Client: My target is a TusA family sulfurtransferase from Pseudomonadaceae, with this sequence: MNAQDYQADVELDASGLRCPIPLLKTRMELKRLEVGQVLLIISTDTGTKRDFHSFVAATTHKLIKEEDDGSGTYRFWLEVGARS

The starting design is a 93-residue minibinder: SRLLRRRAIRRIERIHERLAREAPSPETARRIRRAGLVFAVRLVREGLLEAFARLSESDAVIISRAAADSYLRNGGKDEDEAERYDDLKAELQ

How does it sit on the target?

Consultant: Every structure here is computed, and every change in binding reflects how a prediction rates that variant's interface, with nothing measured. The binder uses mainly its second, third and fourth helices. Its F39, L48, A51, L55, I63 and A67 cover a hydrophobic patch formed by target P20, I21, L24 and M28. Binder R42 hydrogen bonds to the backbone of target C19, while binder D59, R73 and D78 form salt bridges with target R27, D51 and R18, respectively.

Client: The first step is R42Y, in the binder's second helix. What happens?

Consultant: The variant is predicted to bind worse. Tyrosine still touches target I21 and replaces a like-charge encounter with target R18 by a hydrogen bond. However, the bond to the target's C19 backbone disappears, and binder R73 stops resting against target R50. Those losses may outweigh the gain, and the starting design remains the parent sequence.

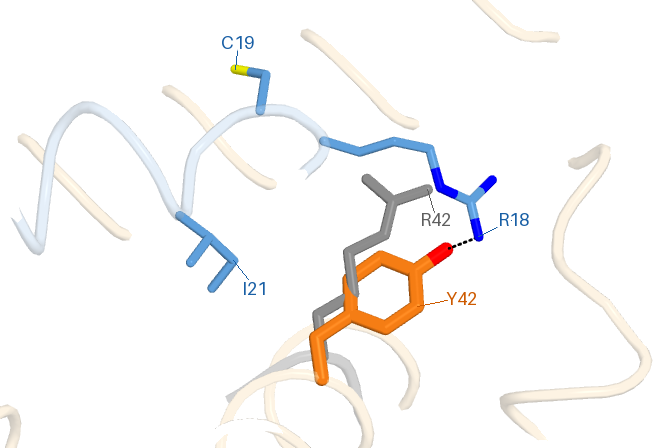
R42Y beside target R18, C19 and I21, with the old side chain gray, the new one orange and target residues blue. The close-ups each come from a single predicted structure, whose polar contacts are dashed; the text counts only contacts that most of the models share.

Client: What about R73A, in the fourth helix?

Consultant: That substitution is predicted to be beneficial. Arginine pairs with target D51 but also lies against the positively charged target R50, whereas alanine only grazes R50. Relief from repulsion or crowding may be worth more than the salt bridge in this setting. R73A joins the parent sequence.

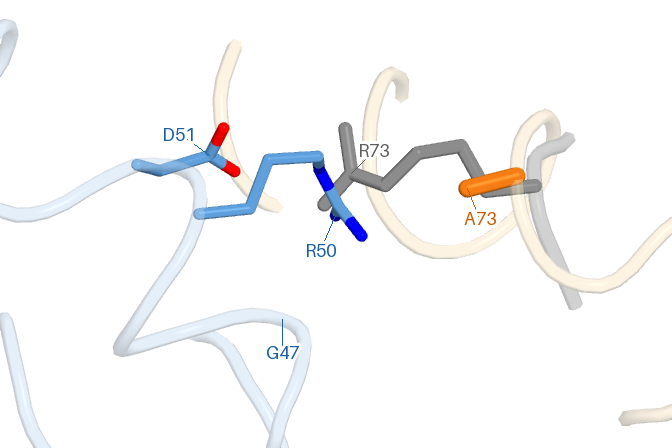
R73A with target G47, R50 and D51.

Client: And S70H, about a turn back along that helix?

Consultant: The calculation disfavors it. Histidine keeps serine's contact with target C19, reaches target G47 and hydrogen bonds to target D51. Elsewhere, binder L43 and F52 meet target L24 as binder L55 leaves it, and binder R42 loses target I21. The rearrangement may offset the local gains, though the contacts give no clear cause.

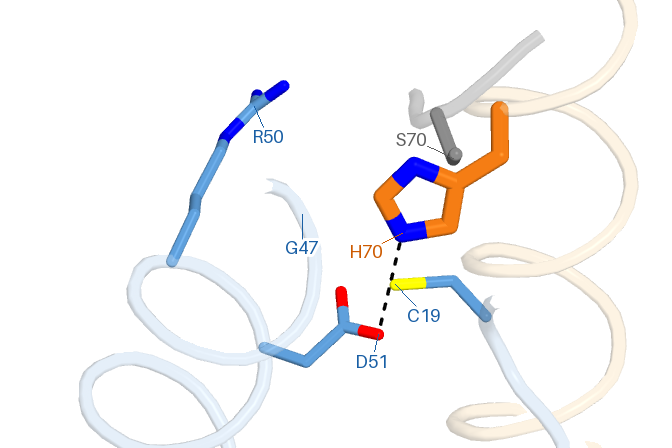
S70H near target C19, G47, R50 and D51.

Client: How does S70W fare at the same position?

Consultant: It is predicted to bind worse, so serine stays. Tryptophan lies against target R18 as well as C19, while binder R42 loses its packing against target R18 and I21, and binder D78 loses its salt bridge. The bulky ring plausibly disturbs its neighbors' hold on this target loop.

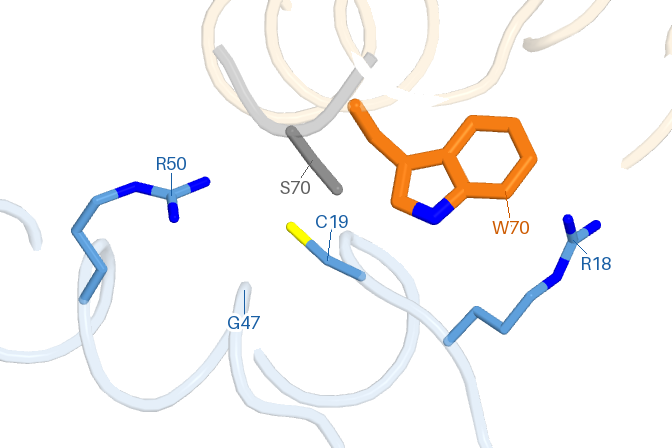
S70W near target R18, C19, G47 and R50.

Client: What does I63L do, in the fourth helix?

Consultant: It is predicted to be neutral and is not kept. Leucine preserves the contacts with target P20 and L24 and adds target L23, while binder I62 loses target F55. This looks like an even exchange of hydrophobic contacts.

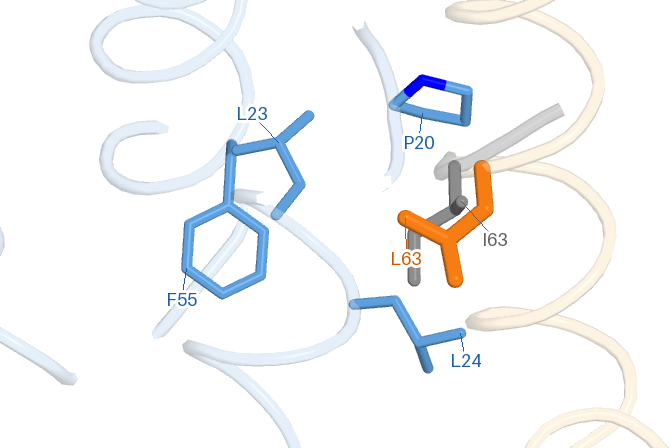
I63L among target P20, L23, L24 and F55.

Client: And G36A, in the second helix?

Consultant: Predicted binding is about the same, and glycine stays. Neither residue has a lasting contact with the target. Binder L43 gains target I21 and binder D59 forms a salt bridge with target K31, without evident benefit.

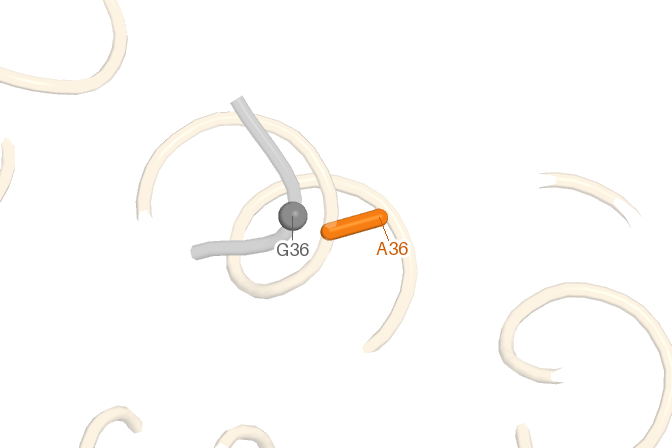
G36A, with no target residue near enough to show.

Client: What comes of A67L, in the fourth helix?

Consultant: This one is predicted to be deleterious. Leucine touches target P20 just as alanine does, finding no new partner. Binder F52 replaces binder L55 against target L24, and binder A66 meets target D51. The larger side chain may force a shift where alanine already fits, so the parent sequence keeps A67.

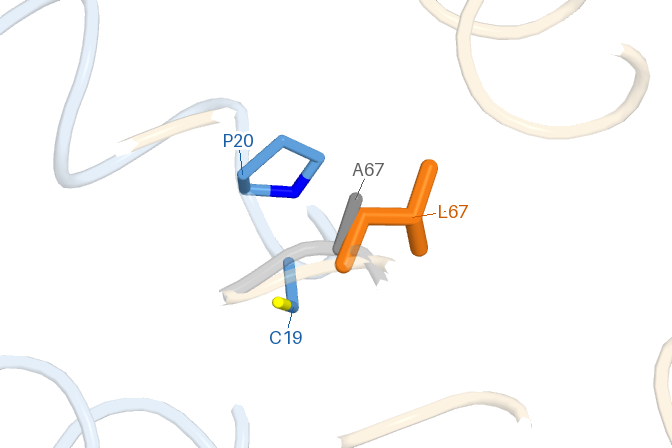
A67L beside target C19 and P20.

Client: How about D78F, in the fifth helix?

Consultant: It is disfavored by the calculation and dropped. The salt bridge to target R18 goes, and phenylalanine finds no stable contact in return. The cost could come from the lost charge pair, from leaving a hydrophobic ring without a partner, or from both.

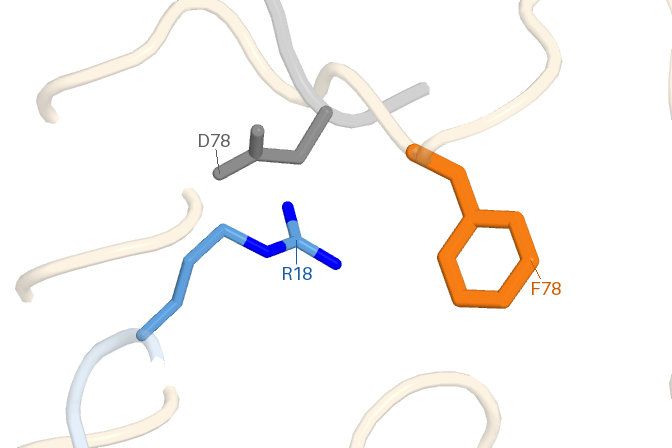
D78F with target R18.

Client: What about I12V, in the first helix?

Consultant: The calculation has no real preference, so isoleucine stays. Neither side chain engages the target consistently, which fits the lack of response to removing a methyl group.

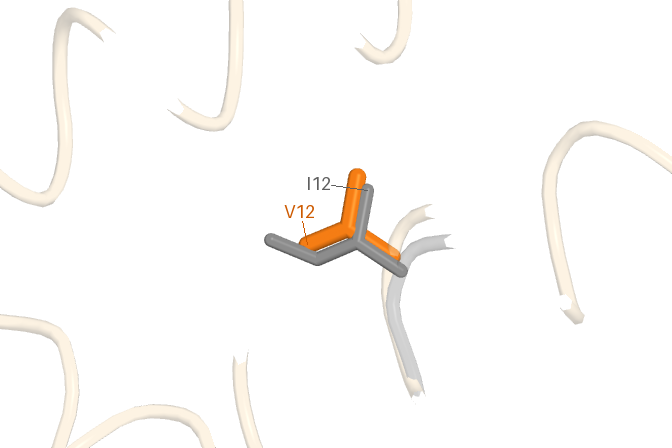
I12V, with no target residue within drawing range.

Client: And A66I, in the fourth helix?

Consultant: The variant is predicted to bind better and becomes the parent sequence. Alanine only brushes target C19, P20, L23 and D51, whereas isoleucine settles against target L23, D51, S54 and F55. Binder I62 gives up its own contact with that phenylalanine. The branched hydrophobic side chain probably fills space that alanine leaves open against the target's helices.

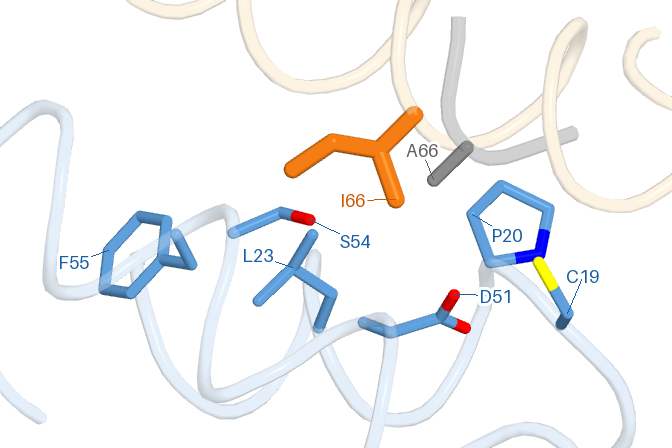
A66I among target residues including L23, D51, S54 and F55.

Client: What if A73R now puts the original arginine back?

Consultant: The reversal is predicted to be neutral, so A73 stays. Arginine recovers both its salt bridge with target D51 and its like-charge contact with target R50. Alanine's earlier advantage thus seems to depend on context, fading once binder I66 is present.

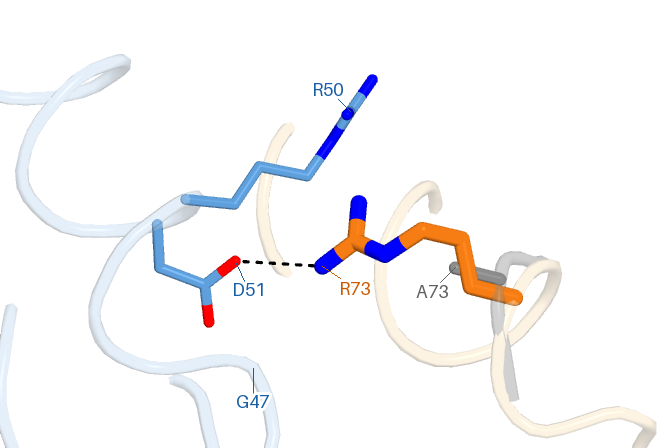
A73R with target G47, R50 and D51.

Client: How does L48W do, in the third helix?

Consultant: It leaves predicted binding essentially unchanged and is not adopted. Tryptophan retains target I21, L24 and K25 but loses M28. Binder A51 gains target L24 and binder S70 bonds to target D51, while binder R42 loses target I21 and binder I63 loses target P20 and L24. The extra bulk appears only to redistribute contacts.

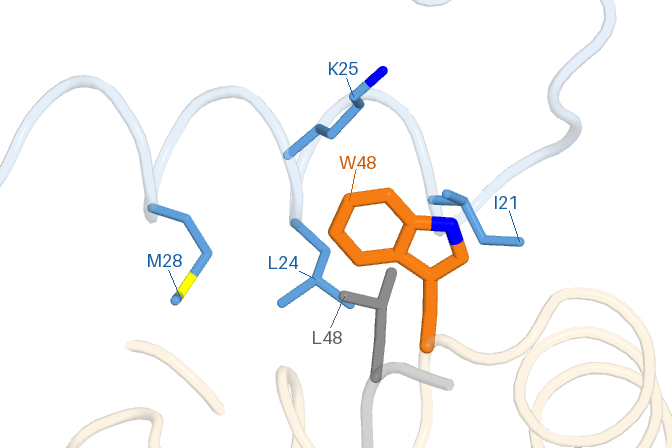
L48W against target I21, L24, K25 and M28.

Client: What about I63V, back in the fourth helix?

Consultant: It is predicted to bind far worse, and I63 stays. Valine still touches target P20 but no longer reaches target L24. Since leucine reaches both and is tolerated, side-chain length probably matters here. That may not be the whole explanation, because binder I63 loses these contacts in the L48W variant without a net penalty.

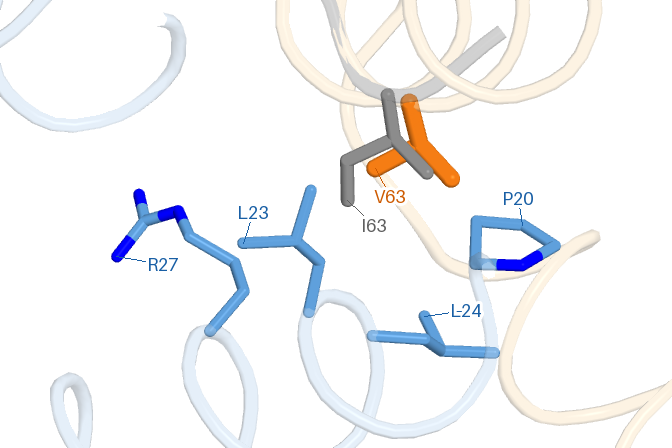
I63V among target P20, L23, L24 and R27.

Client: And D78Q, in the fifth helix?

Consultant: This substitution is predicted to be neutral, and aspartate remains. Glutamine gives up the salt bridge to target R18 and makes no persistent contact, while binder I63 loses target P20. The bridge therefore looks dispensable in this parent sequence, suggesting that phenylalanine's earlier penalty owes something to its bulk or hydrophobicity.

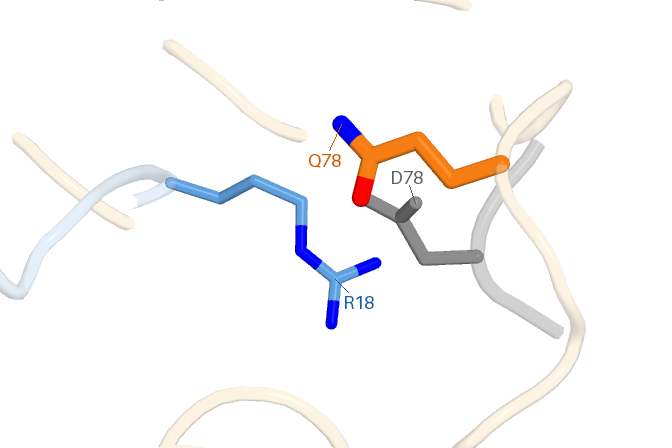
D78Q with target R18.

Client: What does R42Y do with binder I66 and A73 in place?

Consultant: Again the calculation disfavors it, so arginine stays. Tyrosine lies against target R18 and I21 and hydrogen bonds to the former, but lacks the bond to the target's C19 backbone. Binder I63 also loses target P20, and binder S70 loses target C19. Together these suggest a looser fit around that loop.

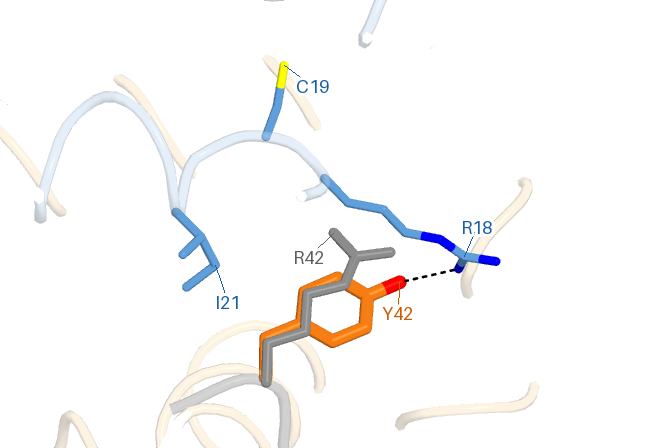
R42Y beside target R18, C19 and I21.

Client: How about L48Y, in the third helix?

Consultant: It is predicted to bind about as well as the parent sequence, which keeps leucine. Tyrosine holds target I21, L24 and K25, adding a hydrogen bond to the lysine but losing target M28. Binder F39, S70 and A73 gain contacts while binder R42, I62 and I63 lose some, apparently to no net effect.

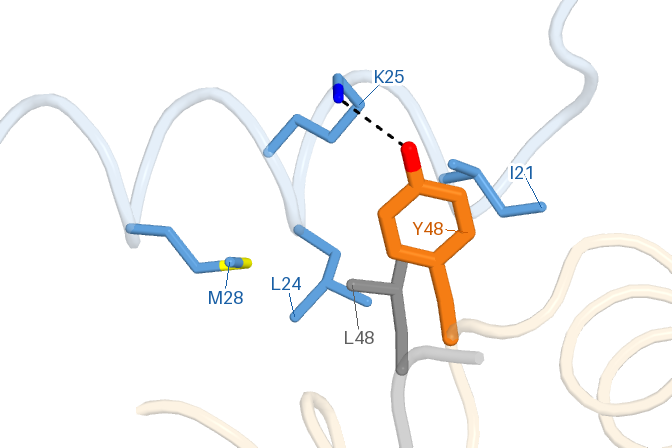
L48Y against target I21, L24, K25 and M28.

Client: And S70H on the current parent sequence?

Consultant: Here it is favored by the calculation and carried forward. Where serine touches only target C19, histidine fits against target C19, G47 and D51, hydrogen bonding to that aspartate and to the backbone of target T46. Binder R42 and L43 take over target P20 from binder I63 and A67, and L43 also meets target L24. The only sequence difference from the earlier S70H step is binder I66, which may position the helix so that the ring can reach the target backbone.

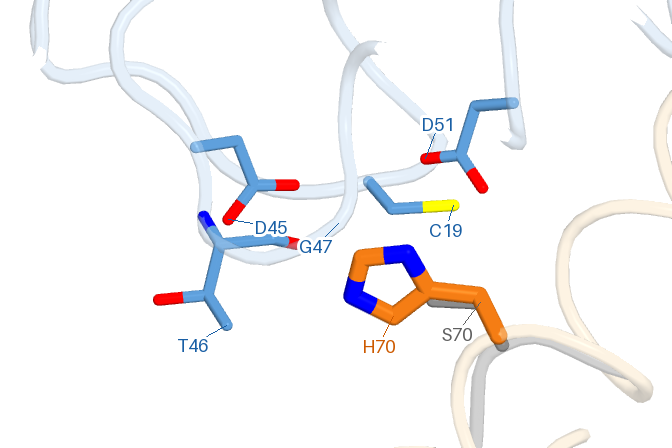
S70H among target C19, D45, T46, G47 and D51.

Client: What happens with L48V, in the third helix?

Consultant: The predicted effect is neutral, and leucine is retained. Valine keeps only target L24, losing target I21, K25 and M28. The contacts do not explain why so much packing can go without a cost.

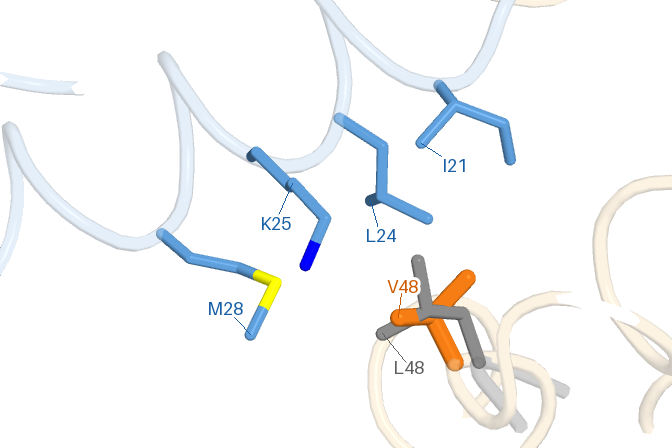
L48V with target I21, L24, K25 and M28.

Client: And R42Y, now that the binder has H70?

Consultant: This time it is neither favored nor disfavored by the calculation, and R42 stays. Tyrosine matches arginine's packing against target R18, P20 and I21, shedding both the charge repulsion and the bond to the target's C19 backbone. Binder E81 loses a salt bridge with target R18, and binder K77 brings a like charge near it. Perhaps binder H70 secures this region enough to make the backbone bond less important.

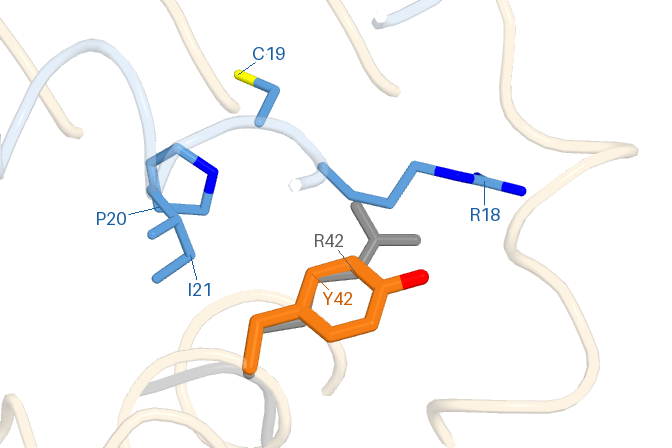
R42Y beside target R18, C19, P20 and I21.

Client: Which design comes out best overall?

Consultant: The one carrying A66I, S70H and R73A, which is predicted to bind far better than the start and has a confidently modelled interface. Its sequence is: SRLLRRRAIRRIERIHERLAREAPSPETARRIRRAGLVFAVRLVREGLLEAFARLSESDAVIISRIAADHYLANGGKDEDEAERYDDLKAELQ

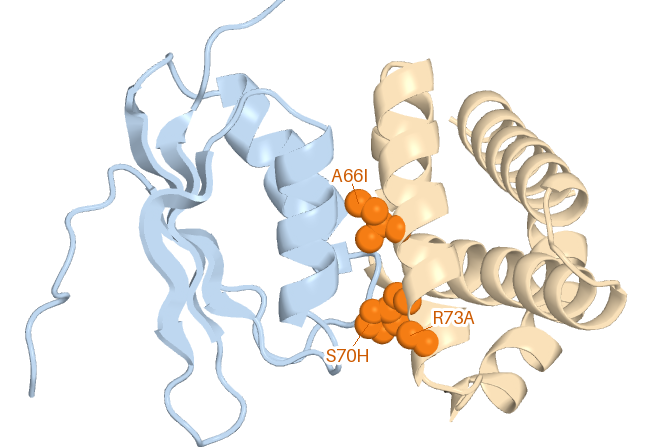
The final complex, with the target pale blue, the binder pale orange and side chains that differ from the start as orange spheres.

Client: So what does this target want from a binder?

Consultant: The predictions favor a close hydrophobic fit along the binder's fourth helix. Position 63 suits isoleucine or leucine against target L24, and isoleucine at 66 reaches target L23 and F55. With I66 present, histidine at 70 adds hydrogen bonds to target D51 and the T46 backbone. Arginine is the safer choice at binder position 42, where it bonds to the target's C19 backbone.

Binder F39, L55 and D59 also contact the target, though no substitution tests them. Binder position 48 accepts hydrophobic and aromatic side chains of quite different sizes, 73 takes alanine or arginine once I66 is there, and 78 tolerates glutamine. The predictions argue against valine at 63 above all, and also against leucine at 67, tryptophan at 70 and phenylalanine at 78. They also favor revisiting a substitution after a neighbor changes, since the same side chain can fare differently in a new setting.